# Shaping a minibinder for N-formylglutamate amidohydrolase

The starting design is a 72-residue minibinder that rests a helix and a strand against its target, N-formylglutamate amidohydrolase from Bacteroidota. All structures and outcomes here are computed, not measured, so each verdict on binding is a prediction from a scored model of the interface.

Target sequence: MKNLLLHIPHSSTLIPLIEGYCVSEDQLDQEILRLTDWYTDDLFENELDCSIKAPFSRIFCDTERFSEDSQEVMAPFGMGVLYEKTDAGATLRQVSAPLRERILNEYYWKHHHQFTDKVKTQLAQFDCATIVDCHSFPNIPLQRSLDRSPFRPDFNIGTDAFHTPQKFIDASVSFFKEKGFSLGVDTPYSGSIVPLAFYQKEKKVQSIMLEINRALYLKDSSNEKSDRYGEIKEIVQEYLFMIRRAL

Starting binder: MKKKVIVRVEAWLRDPEGKIRKYELEFELEAPENYKPNPPPTAETLYSLAQQLQKKLSKYPNLTRAIVTSVE

Structure prediction before any mutation:
Amino acid sequence: MKNLLLHIPHSSTLIPLIEGYCVSEDQLDQEILRLTDWYTDDLFENELDCSIKAPFSRIFCDTERFSEDSQEVMAPFGMGVLYEKTDAGATLRQVSAPLRERILNEYYWKHHHQFTDKVKTQLAQFDCATIVDCHSFPNIPLQRSLDRSPFRPDFNIGTDAFHTPQKFIDASVSFFKEKGFSLGVDTPYSGSIVPLAFYQKEKKVQSIMLEINRALYLKDSSNEKSDRYGEIKEIVQEYLFMIRRAL
Amino acid sequence: MKKKVIVRVEAWLRDPEGKIRKYELEFELEAPENYKPNPPPTAETLYSLAQQLQKKLSKYPNLTRAIVTSVE
Repeated sequence: MKNLLLHIPHSSTLIPLIEGYCVSEDQLDQEILRLTDWYTDDLFENELDCSIKAPFSRIFCDTERFSEDSQEVMAPFGMGVLYEKTDAGATLRQVSAPLRERILNEYYWKHHHQFTDKVKTQLAQFDCATIVDCHSFPNIPLQRSLDRSPFRPDFNIGTDAFHTPQKFIDASVSFFKEKGFSLGVDTPYSGSIVPLAFYQKEKKVQSIMLEINRALYLKDSSNEKSDRYGEIKEIVQEYLFMIRRAL
Repeated sequence: MKKKVIVRVEAWLRDPEGKIRKYELEFELEAPENYKPNPPPTAETLYSLAQQLQKKLSKYPNLTRAIVTSVE
């Protein structure tokens, strides 16, 4: 039976190395609270699908970013592969060249090599690989957000012109409309991850991103689950079922 | 063959009243038989330890932050 590969890059709060951080514990807590895609591991994972999770916080190493800051639109805001600034623009972490090289070699590339290997395994088993890039976003935009519109949808799908089949986009639009949720298509967040080895080279590698508005499943200004958490988890699992059936 | 290592973590957990409290947690994780703290573990070992640790930590639904403090 064909299954999905769930890419879950931002659910962890683990900091494997504390070197270089120069903010108070309270400031660090606030950045983690603001930036973690709380519970996306629980919301998306299931018995049928494979997953790969970044086992550390995005403020330690954001595996979604390009490894070279010159290629990364968020790097000037201190949100490149190794976060250096808080949302307010203060210094979060001083990252020396040796520390950068260490984190990239020991964590970033190991994650991406495992991700690439999991895609290769699905290609060998099923003659295709289907990635769901699993995220959540804050209802209130970060100060550093590229899209600061105060009107954010309930859900957002991100697409890639080469790797996202139109049938997944059309099915996603119909699914959320029928469920009564608003949906942004590539708004406020666009794109979906594909390992570099396959990017714009292999159409059998399919990818679509799903972003959940945190206001749907968390209490305001916290990481506490709201009364709707179970409902939203069911919606996410039904969505994954729909994508899986469309394979 | 694998051997056991002890990983210590400072963890911040939210109590039922919503207050965040710090704890020191210890986990027994697996490392390659040739693991040595000096020289430092290999990149493959460090990533594997992070994966194992995250799996252990995911059992704490009230966790808000975790920082590795030692690997022995």

The binder's third strand pairs its backbone with target Thr13 and Ile15. Its helix lies across target Leu14, Pro55, Phe56 and the helical stretch from Glu106 to Gln114, while its first strand reaches target Asn223 and Glu224.

Each step makes replacements in the template, meaning the best binder so far.

## Step 1: Lys55→Glu and Ser58→Arg

Q: What follows from reversing one charge on the binder's helix and adding another?

A: The pair is predicted to boost binding and becomes the template. Neither old residue has a steady partner. Now Glu55 forms a salt bridge with target Lys53, and Arg58 bridges to target Asp41 and Glu45, despite lying near the positive Lys53. Charge matching probably helps, though neither replacement can take sole credit.

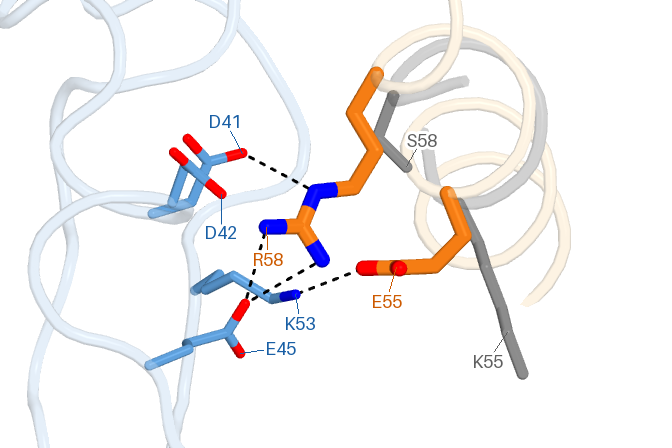
Lys55→Glu and Ser58→Arg, with old side chains gray, new ones orange, and target Asp41, Asp42, Glu45 and Lys53 blue. Here and below, any dashes link polar atoms that lie close in one sampled model; the text follows the consensus of the predictions, so the two can differ.

## Step 2: Arg58→Lys

Q: Can lysine supply this helix position's positive charge instead?

A: Arg58→Lys is inferior by the score, so arginine stays. Lysine keeps the bridge to target Glu45 but loses Asp41, and binder Pro61 loses its backbone hydrogen bond to target Tyr39. Arginine's broader tip may be what spans the acids.

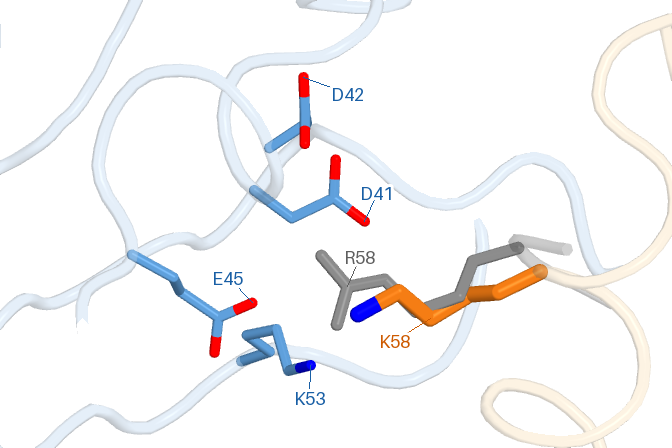
Arg58→Lys beside target Asp41, Asp42, Glu45 and Lys53.

## Step 3: Tyr47→Arg

Q: What happens when an aromatic residue on the helix becomes arginine?

A: Tyr47→Arg is predicted to diminish binding greatly and is dropped. Tyrosine nestles against target Pro55, Phe56, Lys110, His111 and Gln114, hydrogen-bonding to His111. The arginine variant cannot be placed reliably, so its contacts are unknown. Losing the ring and bringing positive charge toward Lys110 are plausible causes.

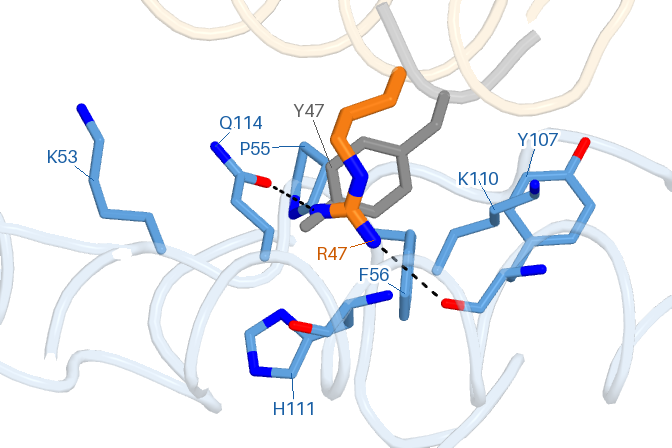
Tyr47→Arg with target residues including Pro55, Phe56, Lys110 and His111.

## Step 4: Trp12→Arg

Q: How does arginine fare in place of the first strand's tryptophan?

A: Trp12→Arg is superior by the score and joins the template. Tryptophan only grazes target Glu25, whereas arginine forms salt bridges with Glu25, Asp26 and Asp29. Binder Lys22 and Arg65 also engage Glu25, though binder Glu10 now puts a like charge nearby. This acidic patch seems to prefer a polar partner to a bulky ring.

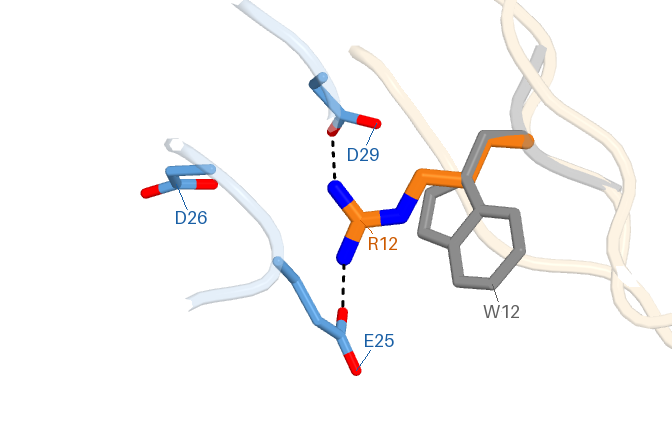
Trp12→Arg facing target Glu25, Asp26 and Asp29.

## Step 5: Arg65→Leu

Q: What does trading charge for hydrocarbon do on the third strand?

A: Arg65→Leu leaves predicted binding about the same, and the template stands. Leucine keeps the packing against target Leu28 and Ile32 and adds Ile15, but gives up the bridge to Asp29 and the hydrogen bond to Glu25's backbone. Binder Arg12 also loses its bridges to target Glu25 and Asp26. Extra nonpolar contact may offset these losses.

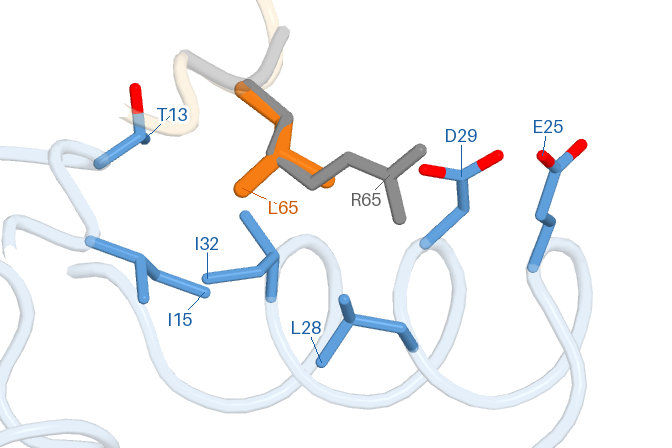
Arg65→Leu near target Ile15, Glu25, Leu28, Asp29 and Ile32.

## Step 6: Glu44→Gln

Q: Does neutralizing an acid early in the helix matter?

A: Glu44→Gln scores about level and is not kept. In this template the glutamate only brushes target Lys110, and glutamine finds no lasting partner, so there is apparently little to lose.

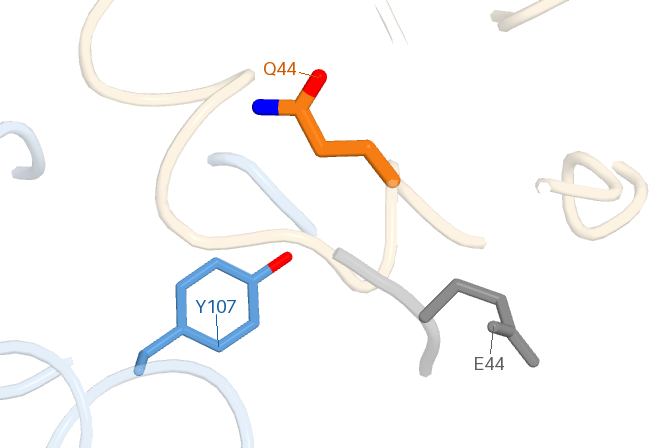
Glu44→Gln near target Tyr107, with the old binder laid onto the new pose.

## Step 7: Glu55→Tyr and Ile67→Met

Q: What comes of a ring on the helix together with methionine on the third strand?

A: Together they are predicted to diminish binding, and both are discarded. Tyr55 loses the bridge to target Lys53, while Met67 touches target Ile15 and Ile18 as isoleucine does. Binder Arg65 also loses its hydrogen bond to target Glu25. The missing bridge is a likely cause, but methionine may share the blame.

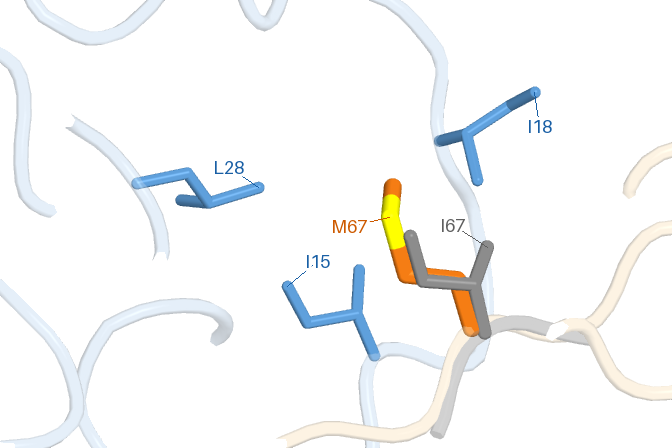
Ile67→Met beside target Ile15, Ile18 and Leu28.

## Step 8: Arg12→Asn and Thr42→Gln

Q: How do neutral amides perform on the first strand and in a loop?

A: The pair roughly ties with the template, which is retained. Asn12 exchanges arginine's salt bridges for a hydrogen bond to target Asp29, and binder Arg65 loses its bond to target Glu25. Position 42 has no steady contact either way. The tie suggests that a neutral polar residue can serve at 12, although asparagine is not tested alone.

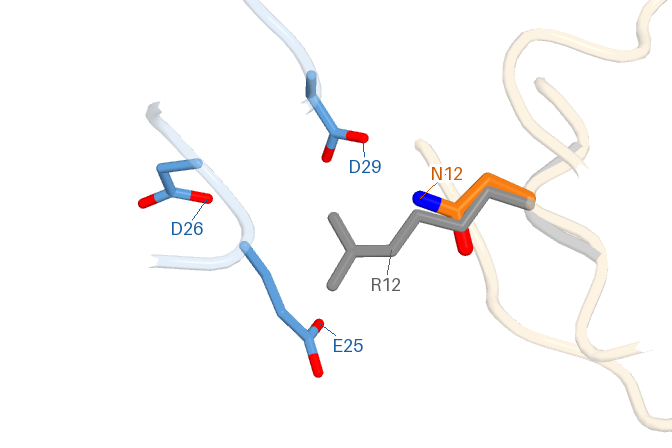
Arg12→Asn opposite target Glu25, Asp26 and Asp29.

## Step 9: Thr64→Val

Q: What if a hydroxyl on the third strand becomes a methyl?

A: Thr64→Val is predicted to boost binding and is carried forward. Threonine merely skims target Thr13, Ile32, Trp38 and Asn223, while valine settles against Asp29 and Leu33. A similar shape without the hydroxyl probably sits more comfortably beside that leucine, even though binder Ala66 stops packing against target Leu14.

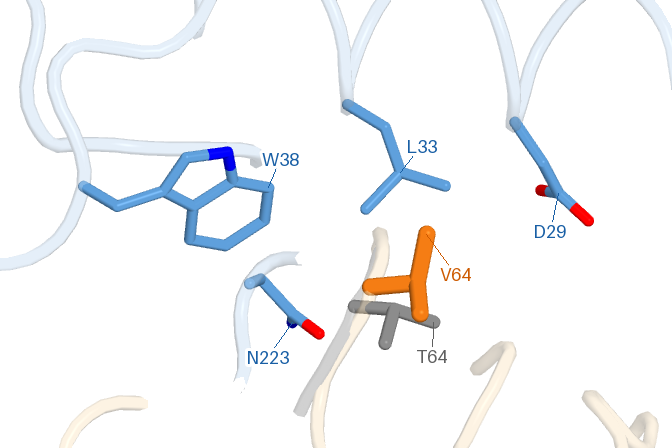
Thr64→Val among target Asp29, Leu33, Trp38 and Asn223.

## Step 10: Arg12→Trp

Q: With Val64 in place, how does the original tryptophan compare?

A: By the score, Arg12→Trp is inferior, so arginine remains. The ring leans on target Glu25, but the salt bridges to Glu25, Asp26 and Asp29 vanish. This again points to a preference for polar side chains here.

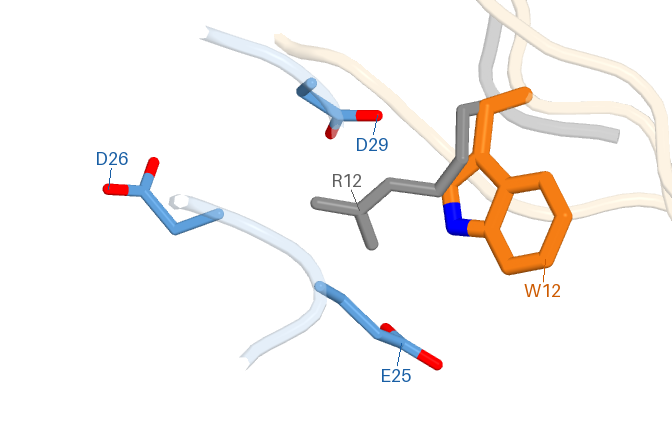
Arg12→Trp next to target Glu25, Asp26 and Asp29.

## Step 11: Tyr47→Phe

Q: Does the helix tyrosine need its hydroxyl?

A: Tyr47→Phe makes no clear difference to predicted binding, and the template keeps tyrosine. The hydrogen bond to target His111 goes, but the ring still meets Pro55, Phe56, Tyr107, Lys110, His111 and Gln114. Packing appears to be this position's main contribution.

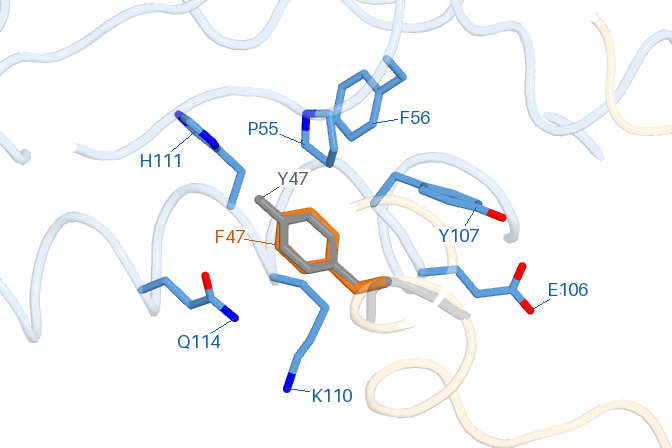
Tyr47→Phe amid target Pro55, Phe56, Tyr107, Lys110, His111 and Gln114.

## Step 12: Ala50→Tyr

Q: What does a larger side chain do one helical turn further along?

A: Ala50→Tyr is predicted to diminish binding and is rejected. Alanine touches target Pro55, and tyrosine adds Leu14, Pro16 and Tyr107. Binder Val68 gains target Leu14, but binder Leu46 loses target Glu106. The bulk may nudge the helix out of its seat, so broader contact need not mean better fit.

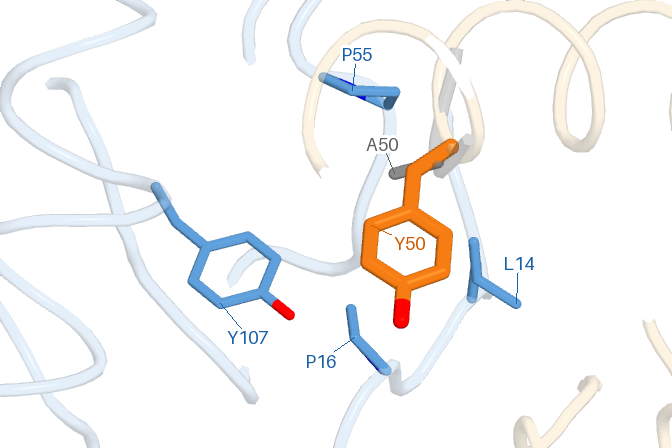
Ala50→Tyr with target Leu14, Pro16, Pro55 and Tyr107.

## Step 13: Tyr47→Phe and Leu53→Ala

Q: What is the effect of trimming both of these helix residues?

A: The score is essentially unchanged, and neither is adopted. Phe47 keeps the ring's packing without the hydrogen bond. Ala53 hardly reaches target Leu14, the leucine's partner, but binder Ala66 and Val68 now contact it, perhaps compensating.

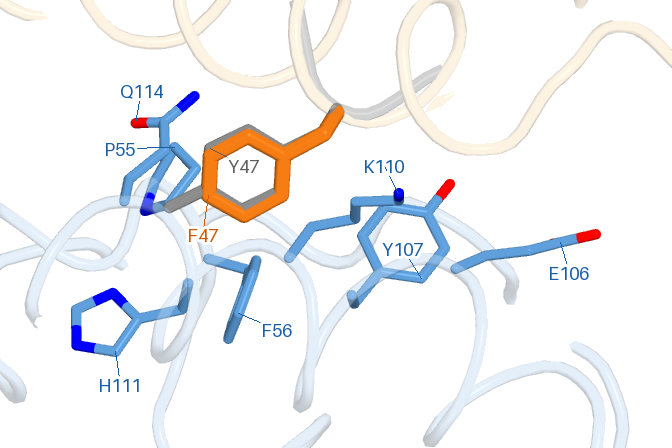
Tyr47→Phe near target Pro55, Phe56, Tyr107 and His111.

## Step 14: Tyr23→His

Q: How does a smaller, more polar ring do on the second strand?

A: With Tyr23→His, predicted binding holds steady, and the template is unaltered. Neither ring makes consistent contact with the target, which probably explains the tie.

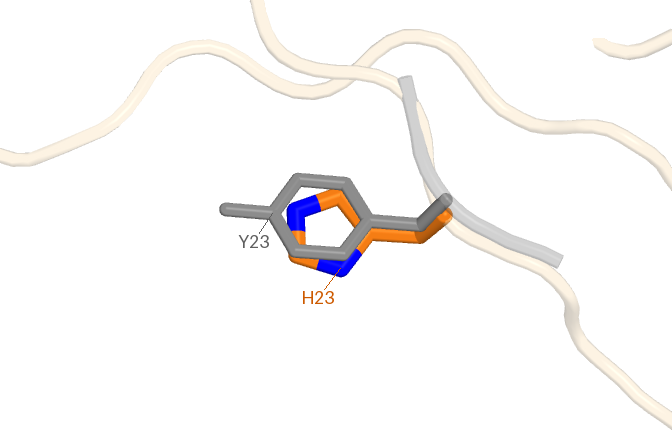
Tyr23→His, with no target residue close enough to draw.

## Step 15: Glu44→Asp and Tyr47→Phe

Q: What if a shorter acid accompanies phenylalanine on the helix?

A: This pair scores on a par with the template and is set aside. Glu44 bridges to target Lys110 in the current template, and aspartate does too. Phe47 again preserves the packing while giving up the hydrogen bond to target His111.

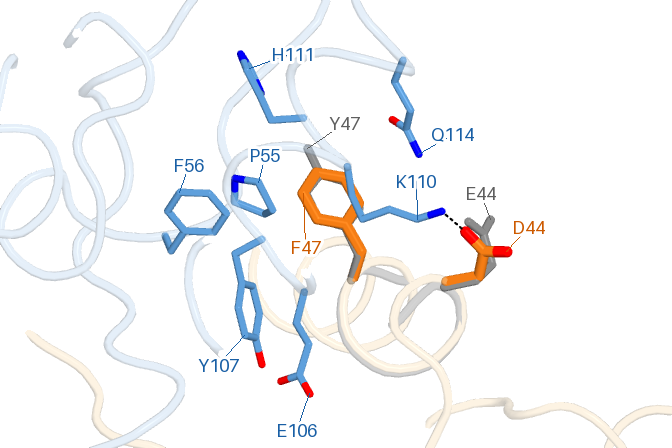
Glu44→Asp and Tyr47→Phe alongside target Pro55, Phe56, Lys110 and His111.

## Step 16: Lys36→Gln and Ile67→Thr

Q: What results from removing a loop charge and making the third strand more polar?

A: Predicted binding is about equal, so neither carries forward. Position 36 has no regular target partner in either form. Thr67 holds target Ile18 but lets go of Ile15. Meanwhile binder Arg65 picks up target Ile15 and Glu25, and binder Ile20 reaches target Asp29, possibly making up the difference.

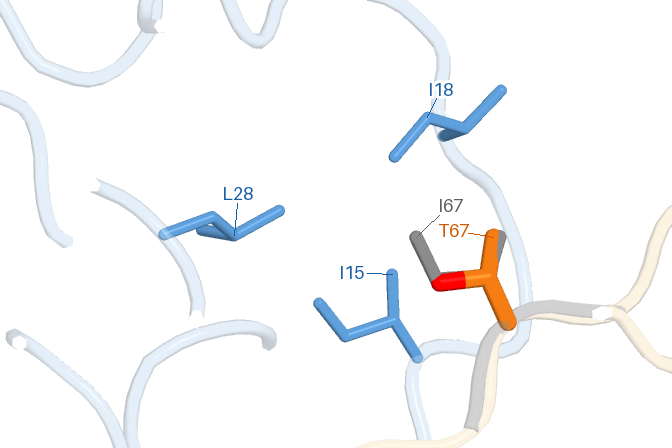
Ile67→Thr near target Ile15, Ile18 and Leu28.

## Step 17: Tyr60→Leu

Q: How does leucine compare with tyrosine in the loop after the helix?

A: Tyr60→Leu is comparable by the score, and tyrosine stays. Neither side chain steadily engages the target. Packing against target Asp29 passes from binder Arg12 to Arg65, and binder Pro61 loses its hydrogen bond to target Tyr39, at no evident net cost.

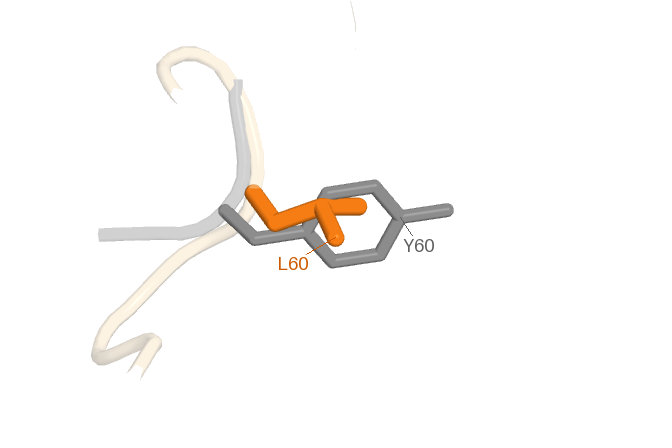
Tyr60→Leu, with no target residue near enough to show.

## The final design and what the target wants

The best design carries Trp12→Arg, Lys55→Glu, Ser58→Arg and Thr64→Val. It is far superior to the start by the score, and its interface is modelled with confidence.

Final binder: MKKKVIVRVEARLRDPEGKIRKYELEFELEAPENYKPNPPPTAETLYSLAQQLQEKLRKYPNLVRAIVTSVE

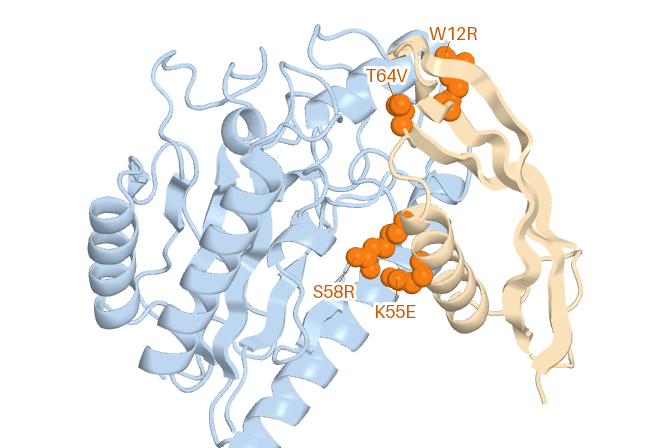
The whole final complex, with the target pale blue, the binder pale orange and side chains that differ from the start as orange spheres.

The predictions favor an aromatic anchor at binder position 47, either tyrosine or phenylalanine, lying against target Pro55, Phe56 and His111, with a small neighbor at 50. On the third strand, binder Ala66 and Val68 supply backbone pairing, and nonpolar valine is preferred to threonine at 64.

Around this core, the models favor matched polar chemistry. Arginine at binder 58 faces target Asp41 and Glu45, accompanied by glutamate at 55 facing target Lys53. Binder 12 suits a polar residue for the acidic patch around target Asp29, with arginine favored over tryptophan and asparagine apparently adequate. Binder positions 23, 44, 60 and 65 tolerate the replacements tried.

The predictions argue against arginine at 47, tyrosine at 50, tryptophan at 12, lysine in place of arginine at 58, and tyrosine at 55 combined with methionine at 67.